Nanobody edits against a YlbF family regulator

The nanobody covered a helical surface of a YlbF family regulator from a Spirochaetota bacterium, where nonpolar side chains lay among polar and charged ones. Every structure and outcome described here came from computer models of the bound pair, not from measurement.

Target sequence: MSDIEDIKQKAYELANSIAEHPVATRYFSLLQQMNEDEEALQLLSRLVEHGKKLNQKMESGEIDIENDPVSVELREALIEKPLVKEFVTAQNEYLGLIKEIMEILHHRLNP

Starting nanobody sequence: DVQLQASGGGSVQAGGSLRLSCVASQNVSDFSAVGWYRQVPGSQRERVALILQDLLFYAGSVEGRFTISRDNAKNSIYLQMNNLKPEDSAVYYCRALGSHSYWGQGTQVTVSS

Here is the predicted structure of the unmutated complex.
Amino acid sequence: MSDIEDIKQKAYELANSIAEHPVATRYFSLLQQMNEDEEALQLLSRLVEHGKKLNQKMESGEIDIENDPVSVELREALIEKPLVKEFVTAQNEYLGLIKEIMEILHHRLNP
Amino acid sequence: DVQLQASGGGSVQAGGSLRLSCVASQNVSDFSAVGWYRQVPGSQRERVALILQDLLFYAGSVEGRFTISRDNAKNSIYLQMNNLKPEDSAVYYCRALGSHSYWGQGTQVTVSS
Repeated sequence: MSDIEDIKQKAYELANSIAEHPVATRYFSLLQQMNEDEEALQLLSRLVEHGKKLNQKMESGEIDIENDPVSVELREALIEKPLVKEFVTAQNEYLGLIKEIMEILHHRLNP
Repeated sequence: DVQLQASGGGSVQAGGSLRLSCVASQNVSDFSAVGWYRQVPGSQRERVALILQDLLFYAGSVEGRFTISRDNAKNSIYLQMNNLKPEDSAVYYCRALGSHSYWGQGTQVTVSS
């Protein structure tokens, strides 16, 4: 059996590889830019809240997204503040990478 | 509507510690960001600390001395303030970012030299 310390060392090596990957560095760089931009933080907060409301309406079948006044307003705000869209895109890519890694671990440990 | 109640301020000597608390009327994990701000009379509010996507950000003037945290089970946001200085004297406000920016009423911190 491998020593537990050897397993931990491999985990640190994996974490370092993830942290140095462009998907991770782009995400954390954009996160820092979000931190420095109060308008972007507020817009992100509005998007998250509105997305929850839309998801509820889509589950009930009661939505016309193209004519929803809040959705129109938010699309216009995103054009004027592209940092927020860039951040959300980078976040999705980073979380996708993490999900794939976790799936590899799960598959190997639970054949 | 979100309500925030800040507490824990008071008077301390320089070098002392205080812990601020802020209780929210809804789950604090639902906000994209939560933070603490402070204001001295005649100045704009300045951000002291922020939790954004589970990452912590601090103003340079307080880094290493202050620690922001949250406890989702208690719907609370905390600011642990150590090694306090007279220039830390201010009214401290908690903030939560949701559909709007929500603010607590503030709690006074006074640090004597």

Residues were numbered sequentially along each chain, without an antibody numbering scheme. At the start, the binder's CDR2 loop lay over target Phe28, Leu31 and Met34, while CDR3 ran along Leu41, Gln42, Ser45 and Glu49. CDR1 reached target Ser45 and Lys52, and the framework met Asn35 and Glu38. Each trial was compared with the template, the best design up to that point, which changed only when a variant came out ahead.

Trial 1 combined Phe57Pro in CDR2 with Ser101Gly in CDR3. Phe57 had packed against target Leu31, Gln32 and Asn35, whereas Ser101 only grazed Gln42. The pair came out far behind in the prediction, with no reliable binding pose. Proline may have removed useful packing and strained the backbone, although the glycine could also have contributed.

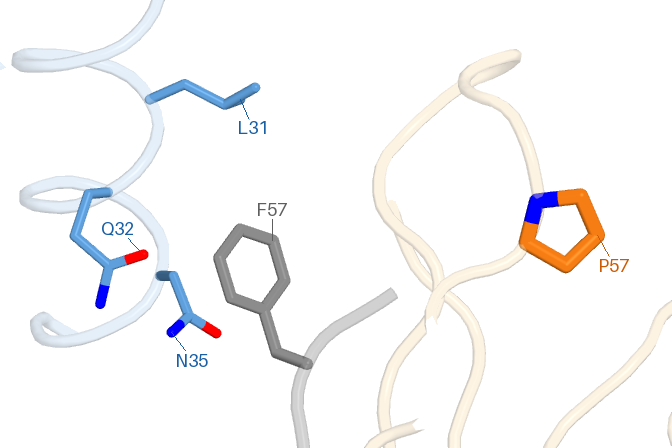
Phe57Pro is overlaid on the template's pose near target Leu31, Gln32 and Asn35, with the old side chain gray, the new one orange and target residues blue. Only one of the repeated predictions is pictured each time, with dashes for its possible hydrogen bonds; the text goes by what most predictions agree on, which may be fewer bonds.

Trial 2 made two CDR2 edits, Leu52Val and Phe57Trp. Leu52 had rested on target Leu31, Met34 and Leu41, sharing Leu31 with Phe57. In the prediction this variant fell behind, and its placement was uncertain. Shortening one side chain while enlarging the other may have spoiled their joint fit.

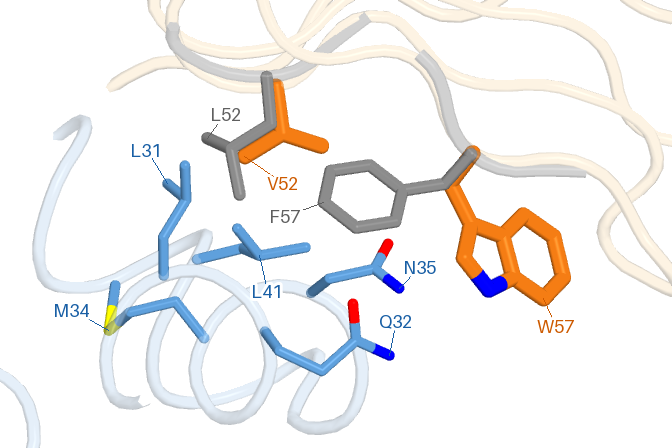
Leu52Val and Phe57Trp are overlaid on the template's pose near target Leu31, Gln32, Met34, Asn35 and Leu41.

Trial 3 paired Leu52Arg, at the same nonpolar patch, with Ser99Arg in CDR3. Ser99 had packed on target Glu49 and hydrogen-bonded to it through the backbone. The prediction put the variant far behind, without a dependable pose. Placing a charge among leucine and methionine side chains was a plausible cause, but the two arginines were not tested separately.

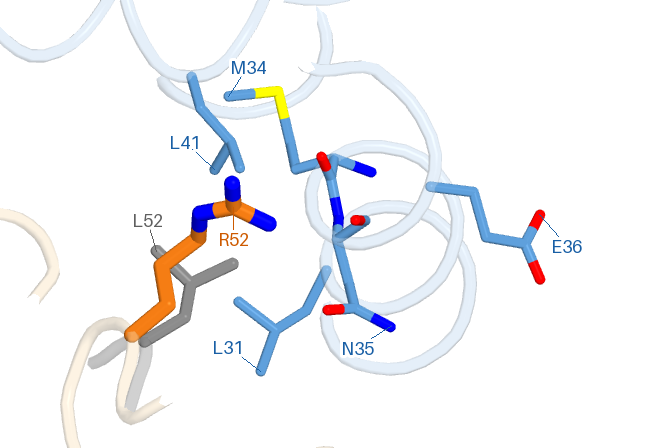
Leu52Arg is overlaid on the template's pose near target Leu31, Met34, Asn35, Glu36 and Leu41.

Trial 4 introduced Arg95Met in CDR3, where the arginine had formed a salt bridge with target Glu38. It came out behind in the prediction and could not be placed with confidence. Methionine is long but uncharged, so the loss of the ion pair probably mattered.

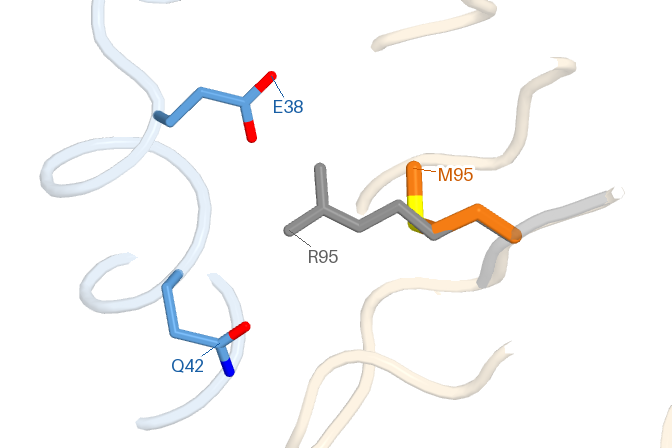
Arg95Met is overlaid on the template's pose near target Glu38 and Gln42.

Trial 5 joined Asp30Ser in CDR1 to Leu50Gly in CDR2. Asp30 had made a salt bridge with target Lys52, and Leu50 had lightly touched Asn35 and Leu41. The combination finished behind in the prediction, with no well-defined pose. Serine may have offered too little in place of the salt bridge, or glycine may have weakened the support for CDR2.

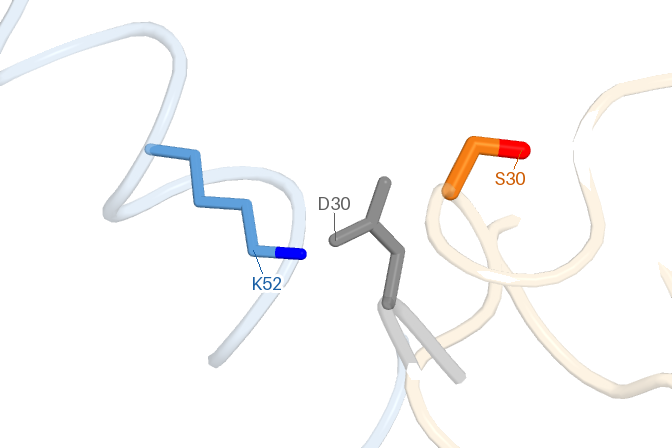
Asp30Ser is shown beside target Lys52.

Trial 6 tested Phe57Arg with Leu97Tyr in CDR3. Phe57 had covered target Leu31, Gln32 and Asn35, while Leu97 had packed on Leu41 and made a backbone hydrogen bond to Ser45. The predicted result was about level with the template. Arg57 hydrogen-bonded to target Gln32 and packed on Asn35, and Tyr97 kept the leucine's contacts while adding packing and a hydrogen bond at Glu38. Binder Ser32 gained a hydrogen bond to target Ser45. These polar gains may have offset the packing lost at target Leu31 and Phe28.

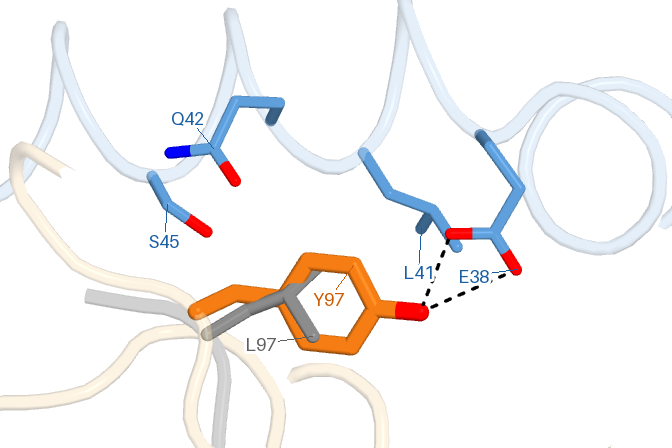
Leu97Tyr is shown with target Glu38, Leu41, Gln42 and Ser45.

Trial 7 combined Asp30Tyr and Leu50Met, replacing the salt bridge partner of target Lys52 and the leucine that skimmed Asn35 and Leu41. The variant came out neither ahead nor behind in the prediction. Tyr30 packed on and hydrogen-bonded to target Glu49, and Met50 packed on Leu41. Binder Ser32 again bonded to target Ser45, and binder Leu55 left Phe28. The Lys52 salt bridge thus appeared replaceable when other contacts were gained.

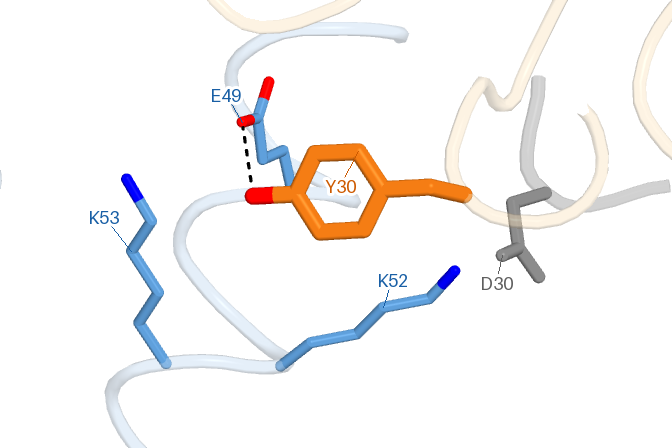
Asp30Tyr is shown with target Glu49, Lys52 and Lys53.

Trial 8 coupled Asp30Tyr with Ser99His, at the positions that had engaged target Lys52 and Glu49, respectively. This pair came out ahead in the prediction and became the template. Tyr30 packed on both target residues, and His99 preserved the serine's packing and backbone bond at Glu49, although binder Leu55 lost touch with target Phe28. The rings may have covered these long charged side chains more fully, but neither edit could be credited alone.

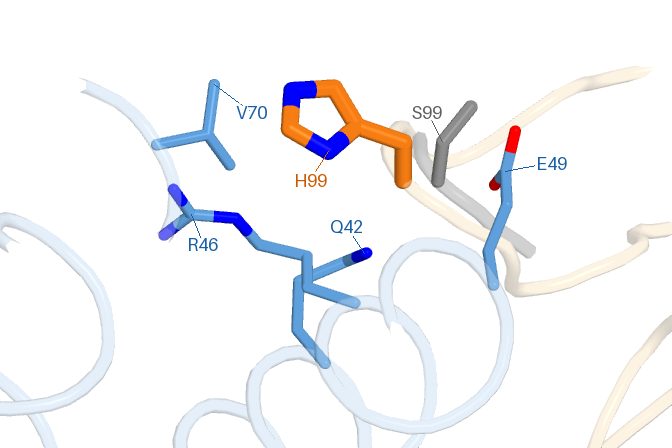
Ser99His is shown with target Gln42, Arg46, Glu49 and Val70.

Trial 9 made the single edit Leu97Met, where leucine had contacted target Leu41 and, through its backbone, Ser45. The prediction placed it ahead, and it was carried forward. Met97 packed on target Leu41 and Gln42, and binder Ser101 gained a hydrogen bond to Gln42. The backbone bond to Ser45 disappeared, as did the contact of binder Leu52 with target Leu31. A flexible, unbranched side chain probably fitted this stretch of helix more closely.

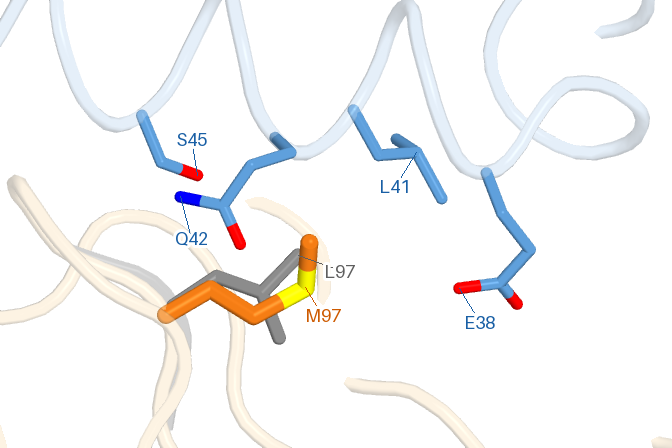
Leu97Met is shown with target Glu38, Leu41, Gln42 and Ser45.

Trial 10 applied Arg95Lys to the residue salt-bridged to target Glu38. The variant came out behind in the prediction. Lys95 kept the salt bridge, but binder Met97 no longer packed on target Gln42, and binder Tyr30 lost a backbone hydrogen bond to Lys52. Taken with the methionine result, this suggested that arginine's reach and broad hydrogen-bonding tip mattered along with its charge.

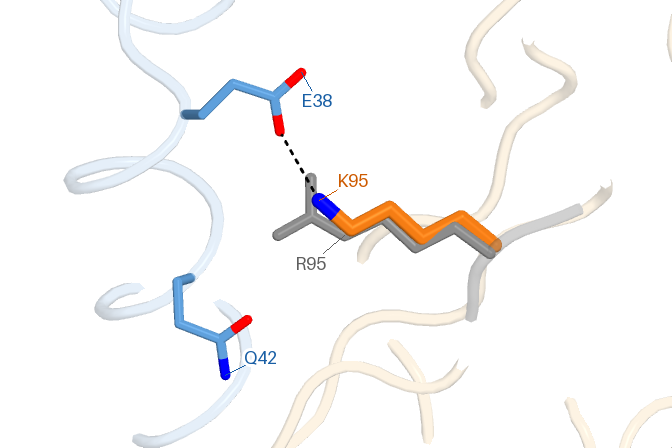
Arg95Lys is shown with target Glu38 and Gln42.

Trial 11 introduced His100Tyr in CDR3, where histidine had only brushed target Gln42. The prediction was essentially unchanged. Tyrosine made the same slight contact, consistent with a position at the margin of the interface.

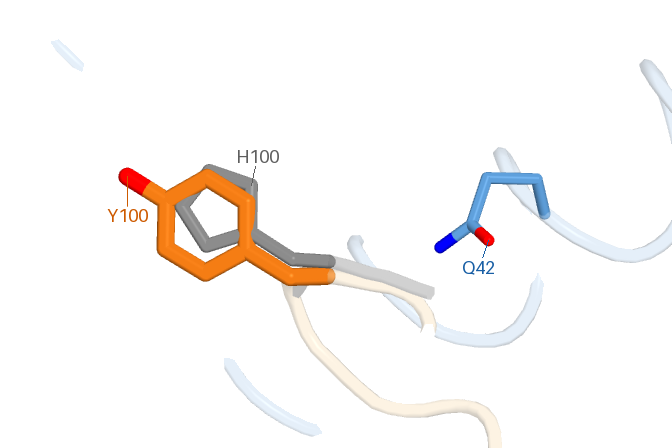
His100Tyr is shown beside target Gln42.

Trial 12 tested His99Trp at a residue whose backbone had hydrogen-bonded to target Glu49. It came out roughly even in the prediction, so histidine stayed. Trp99 kept that bond, added backbone bonds to target Gln42 and Arg46, and packed on Arg46, Val70 and Leu74. The contacts did not explain why this wider footprint brought no advantage.

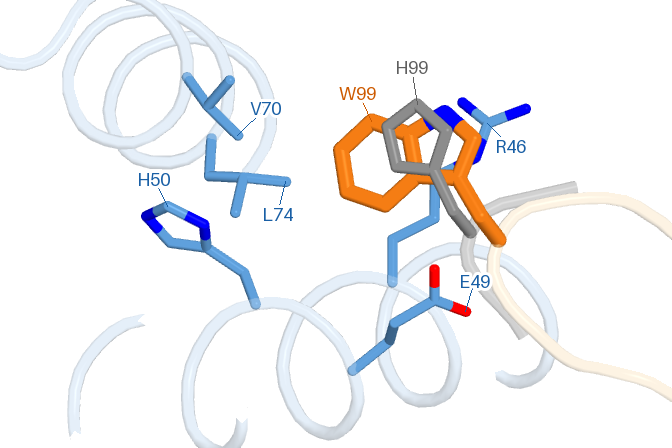
His99Trp is shown with target Arg46, Glu49, His50, Val70 and Leu74.

Trial 13 changed adjacent CDR1 residues with Ser32Ala and Ala33Val. Ser32 had packed on target Ser45, which Ala33 scarcely reached. Together they moved the design ahead in the prediction, and both entered the template. Ala32 packed on target Val48 and Val33 on Leu41. Binder Leu52 regained target Leu31, while binder Ser101 lost its bond to Gln42. The pair probably benefited from matching small nonpolar side chains to nonpolar partners.

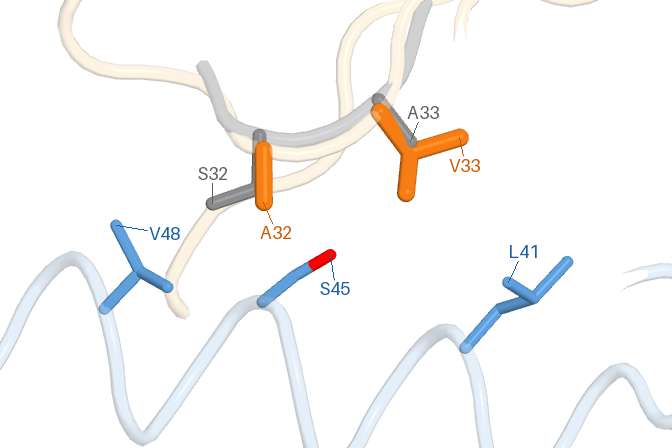
Ser32Ala and Ala33Val are shown with target Leu41, Ser45 and Val48.

Trial 14 made the edit Val33Tyr, where valine had packed on target Leu41. It came out far behind in the prediction, and no trustworthy pose emerged. The ring was probably too large for a space that had accommodated alanine and valine.

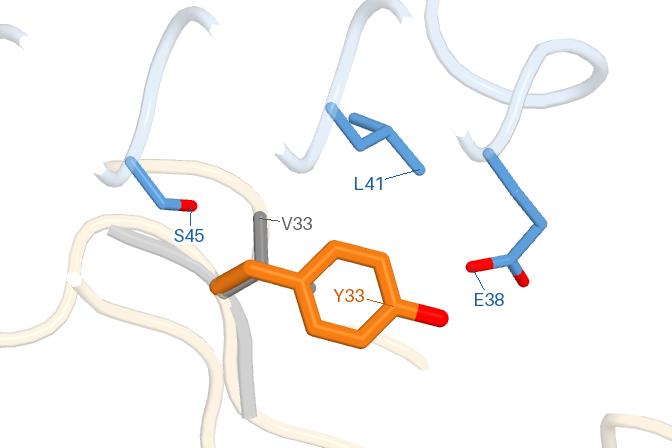
Val33Tyr is overlaid on the template's pose near target Glu38, Leu41 and Ser45.

Trial 15 introduced Ser29Ala in CDR1, at a residue whose backbone had hydrogen-bonded to target Lys52. The prediction left it on a par with the template. Ala29 made the same bond, so the serine hydroxyl appeared dispensable.

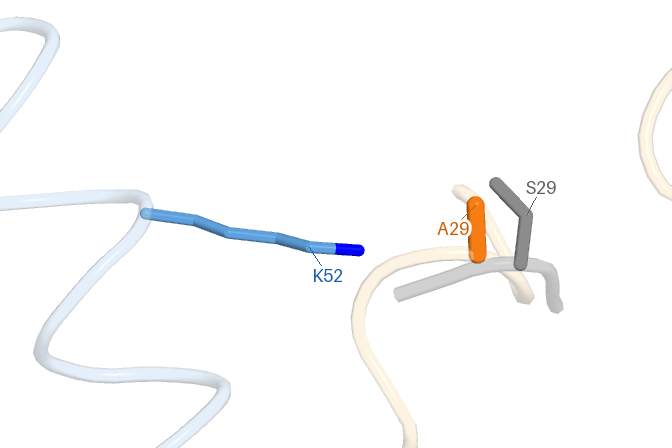
Ser29Ala is shown beside target Lys52.

Trial 16 combined Ala32Asn with Phe57Thr. Ala32 had packed on target Val48, and Phe57 on Leu31 and Asn35. In the prediction the variant dropped far behind. Asn32 packed on target Ser45 and Val48 and hydrogen-bonded to Ser45, while Thr57 packed on and bonded to Asn35 but no longer reached Leu31. New packing appeared at target Glu38, Arg46 and Glu49, yet binder Val33 left target Leu41, and binder Ser29 and Arg47 lost hydrogen bonds to Lys52 and Asn35, respectively. The polar pair may have shifted the nanobody off its nonpolar contacts, though the share of each edit was unresolved.

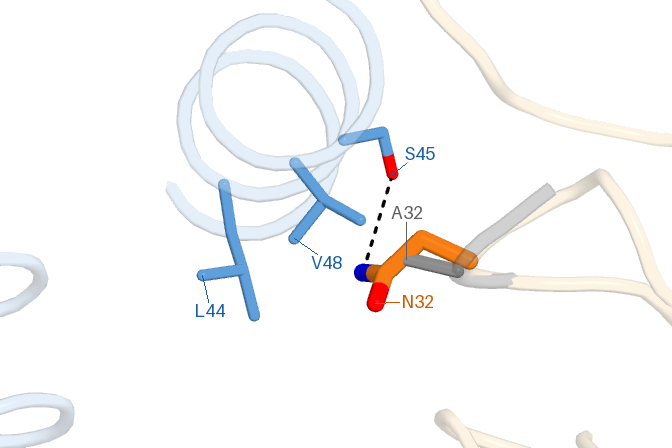
Ala32Asn is shown with target Leu44, Ser45 and Val48.

Trial 17 tested Gly98His in CDR3, where the glycine backbone had hydrogen-bonded to target Gln42. The edit came out behind in the prediction. His98 packed on target Glu49, but the Gln42 bond was lost, along with the backbone bond from binder His99 to Glu49. Glycine probably allowed a close approach that a bulky side chain disturbed.

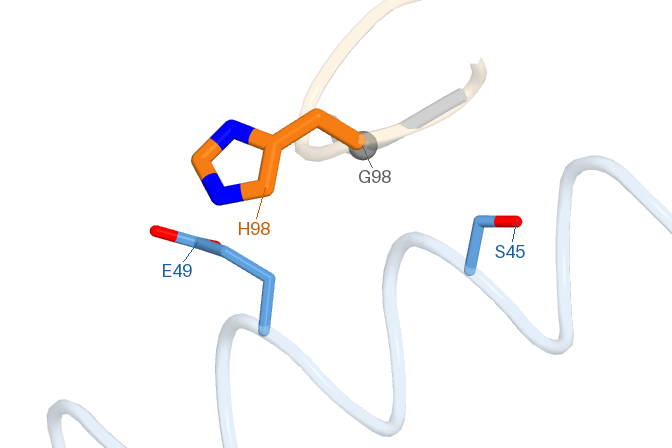
Gly98His is shown with target Ser45 and Glu49.

Trial 18 introduced Leu55Tyr in CDR2, where leucine had packed on target Leu31. This edit came out ahead in the prediction and was adopted. Tyr55 retained that contact and also packed on target Tyr27 and Phe28. Its ring likely reached an aromatic patch that leucine had covered poorly.

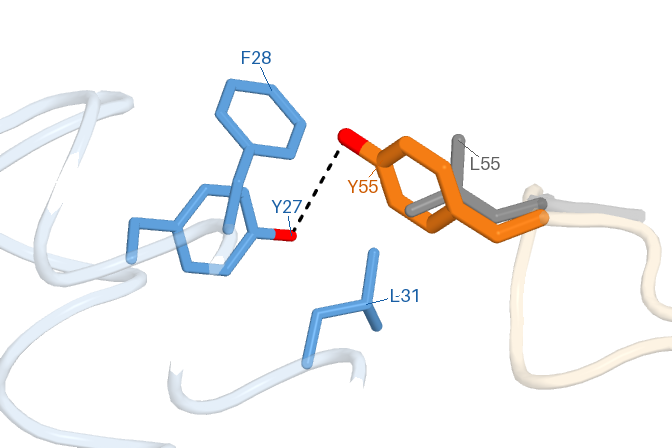
Leu55Tyr is shown with target Tyr27, Phe28 and Leu31.

Trial 19 applied Val33Ser to the residue packed on target Leu41. The prediction put it far behind the template. Ser33 held no persistent contact with the target, although binder Ala32 gained packing on target Ser45. Because alanine had served in earlier templates, the cost may have come from a poorly accommodated hydroxyl as well as from lost packing.

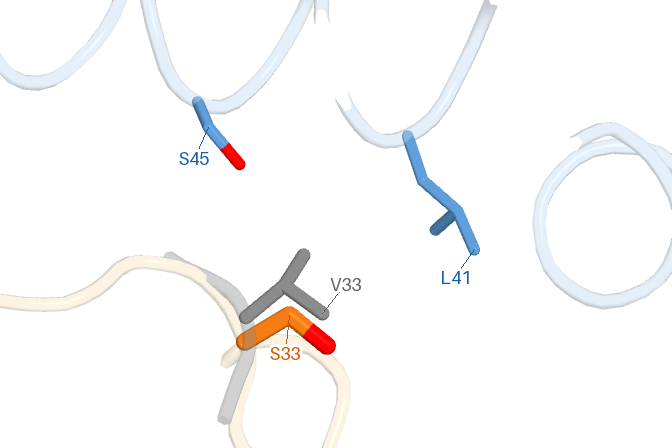
Val33Ser is shown with target Leu41 and Ser45.

The best design overall was the template from trial 18, carrying Asp30Tyr, Ser32Ala, Ala33Val, Leu55Tyr, Leu97Met and Ser99His. It came out far ahead of the starting nanobody in the prediction, and its interface was modeled with confidence.

Final nanobody sequence: DVQLQASGGGSVQAGGSLRLSCVASQNVSYFAVVGWYRQVPGSQRERVALILQDYLFYAGSVEGRFTISRDNAKNSIYLQMNNLKPEDSAVYYCRAMGHHSYWGQGTQVTVSS

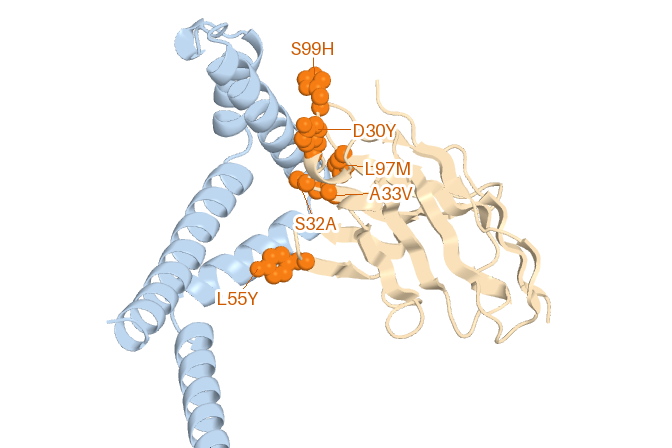
The whole final complex is shown with the target pale blue, the binder pale orange and the side chains that differ from the start as orange spheres.

Overall, the predictions favored close nonpolar packing framed by specific polar contacts. Target Leu41 was best served by a compact hydrophobic residue at binder position 33 and a flexible one at 97, namely valine and methionine, with Leu52 alongside. Target Tyr27, Phe28 and Leu31 suited an aromatic ring at binder position 55. Binder Phe57 also covered Leu31, and Ala32 met target Val48, although these positions were changed only in pairs.

On the polar side, the predictions favored binder Arg95 opposite target Glu38, and Gly98 for its backbone bond to Gln42. Binder Tyr30 and His99 were favored as a pair near target Lys52 and Glu49. Binder Arg47 and Gln53 hydrogen-bonded to target Asn35 and Gln91, respectively, but were never varied. The substitutions tried alone at binder positions 29 and 100 made little difference.

The predictions argued against a bulky or polar residue at binder position 33, a large side chain at 98, and replacing Arg95, even with lysine. Paired edits also suggested caution about shortening or charging Leu52, and about proline or threonine at 57. Added contacts did not by themselves improve predicted binding, particularly when they came at the cost of Leu41 packing or existing backbone hydrogen bonds.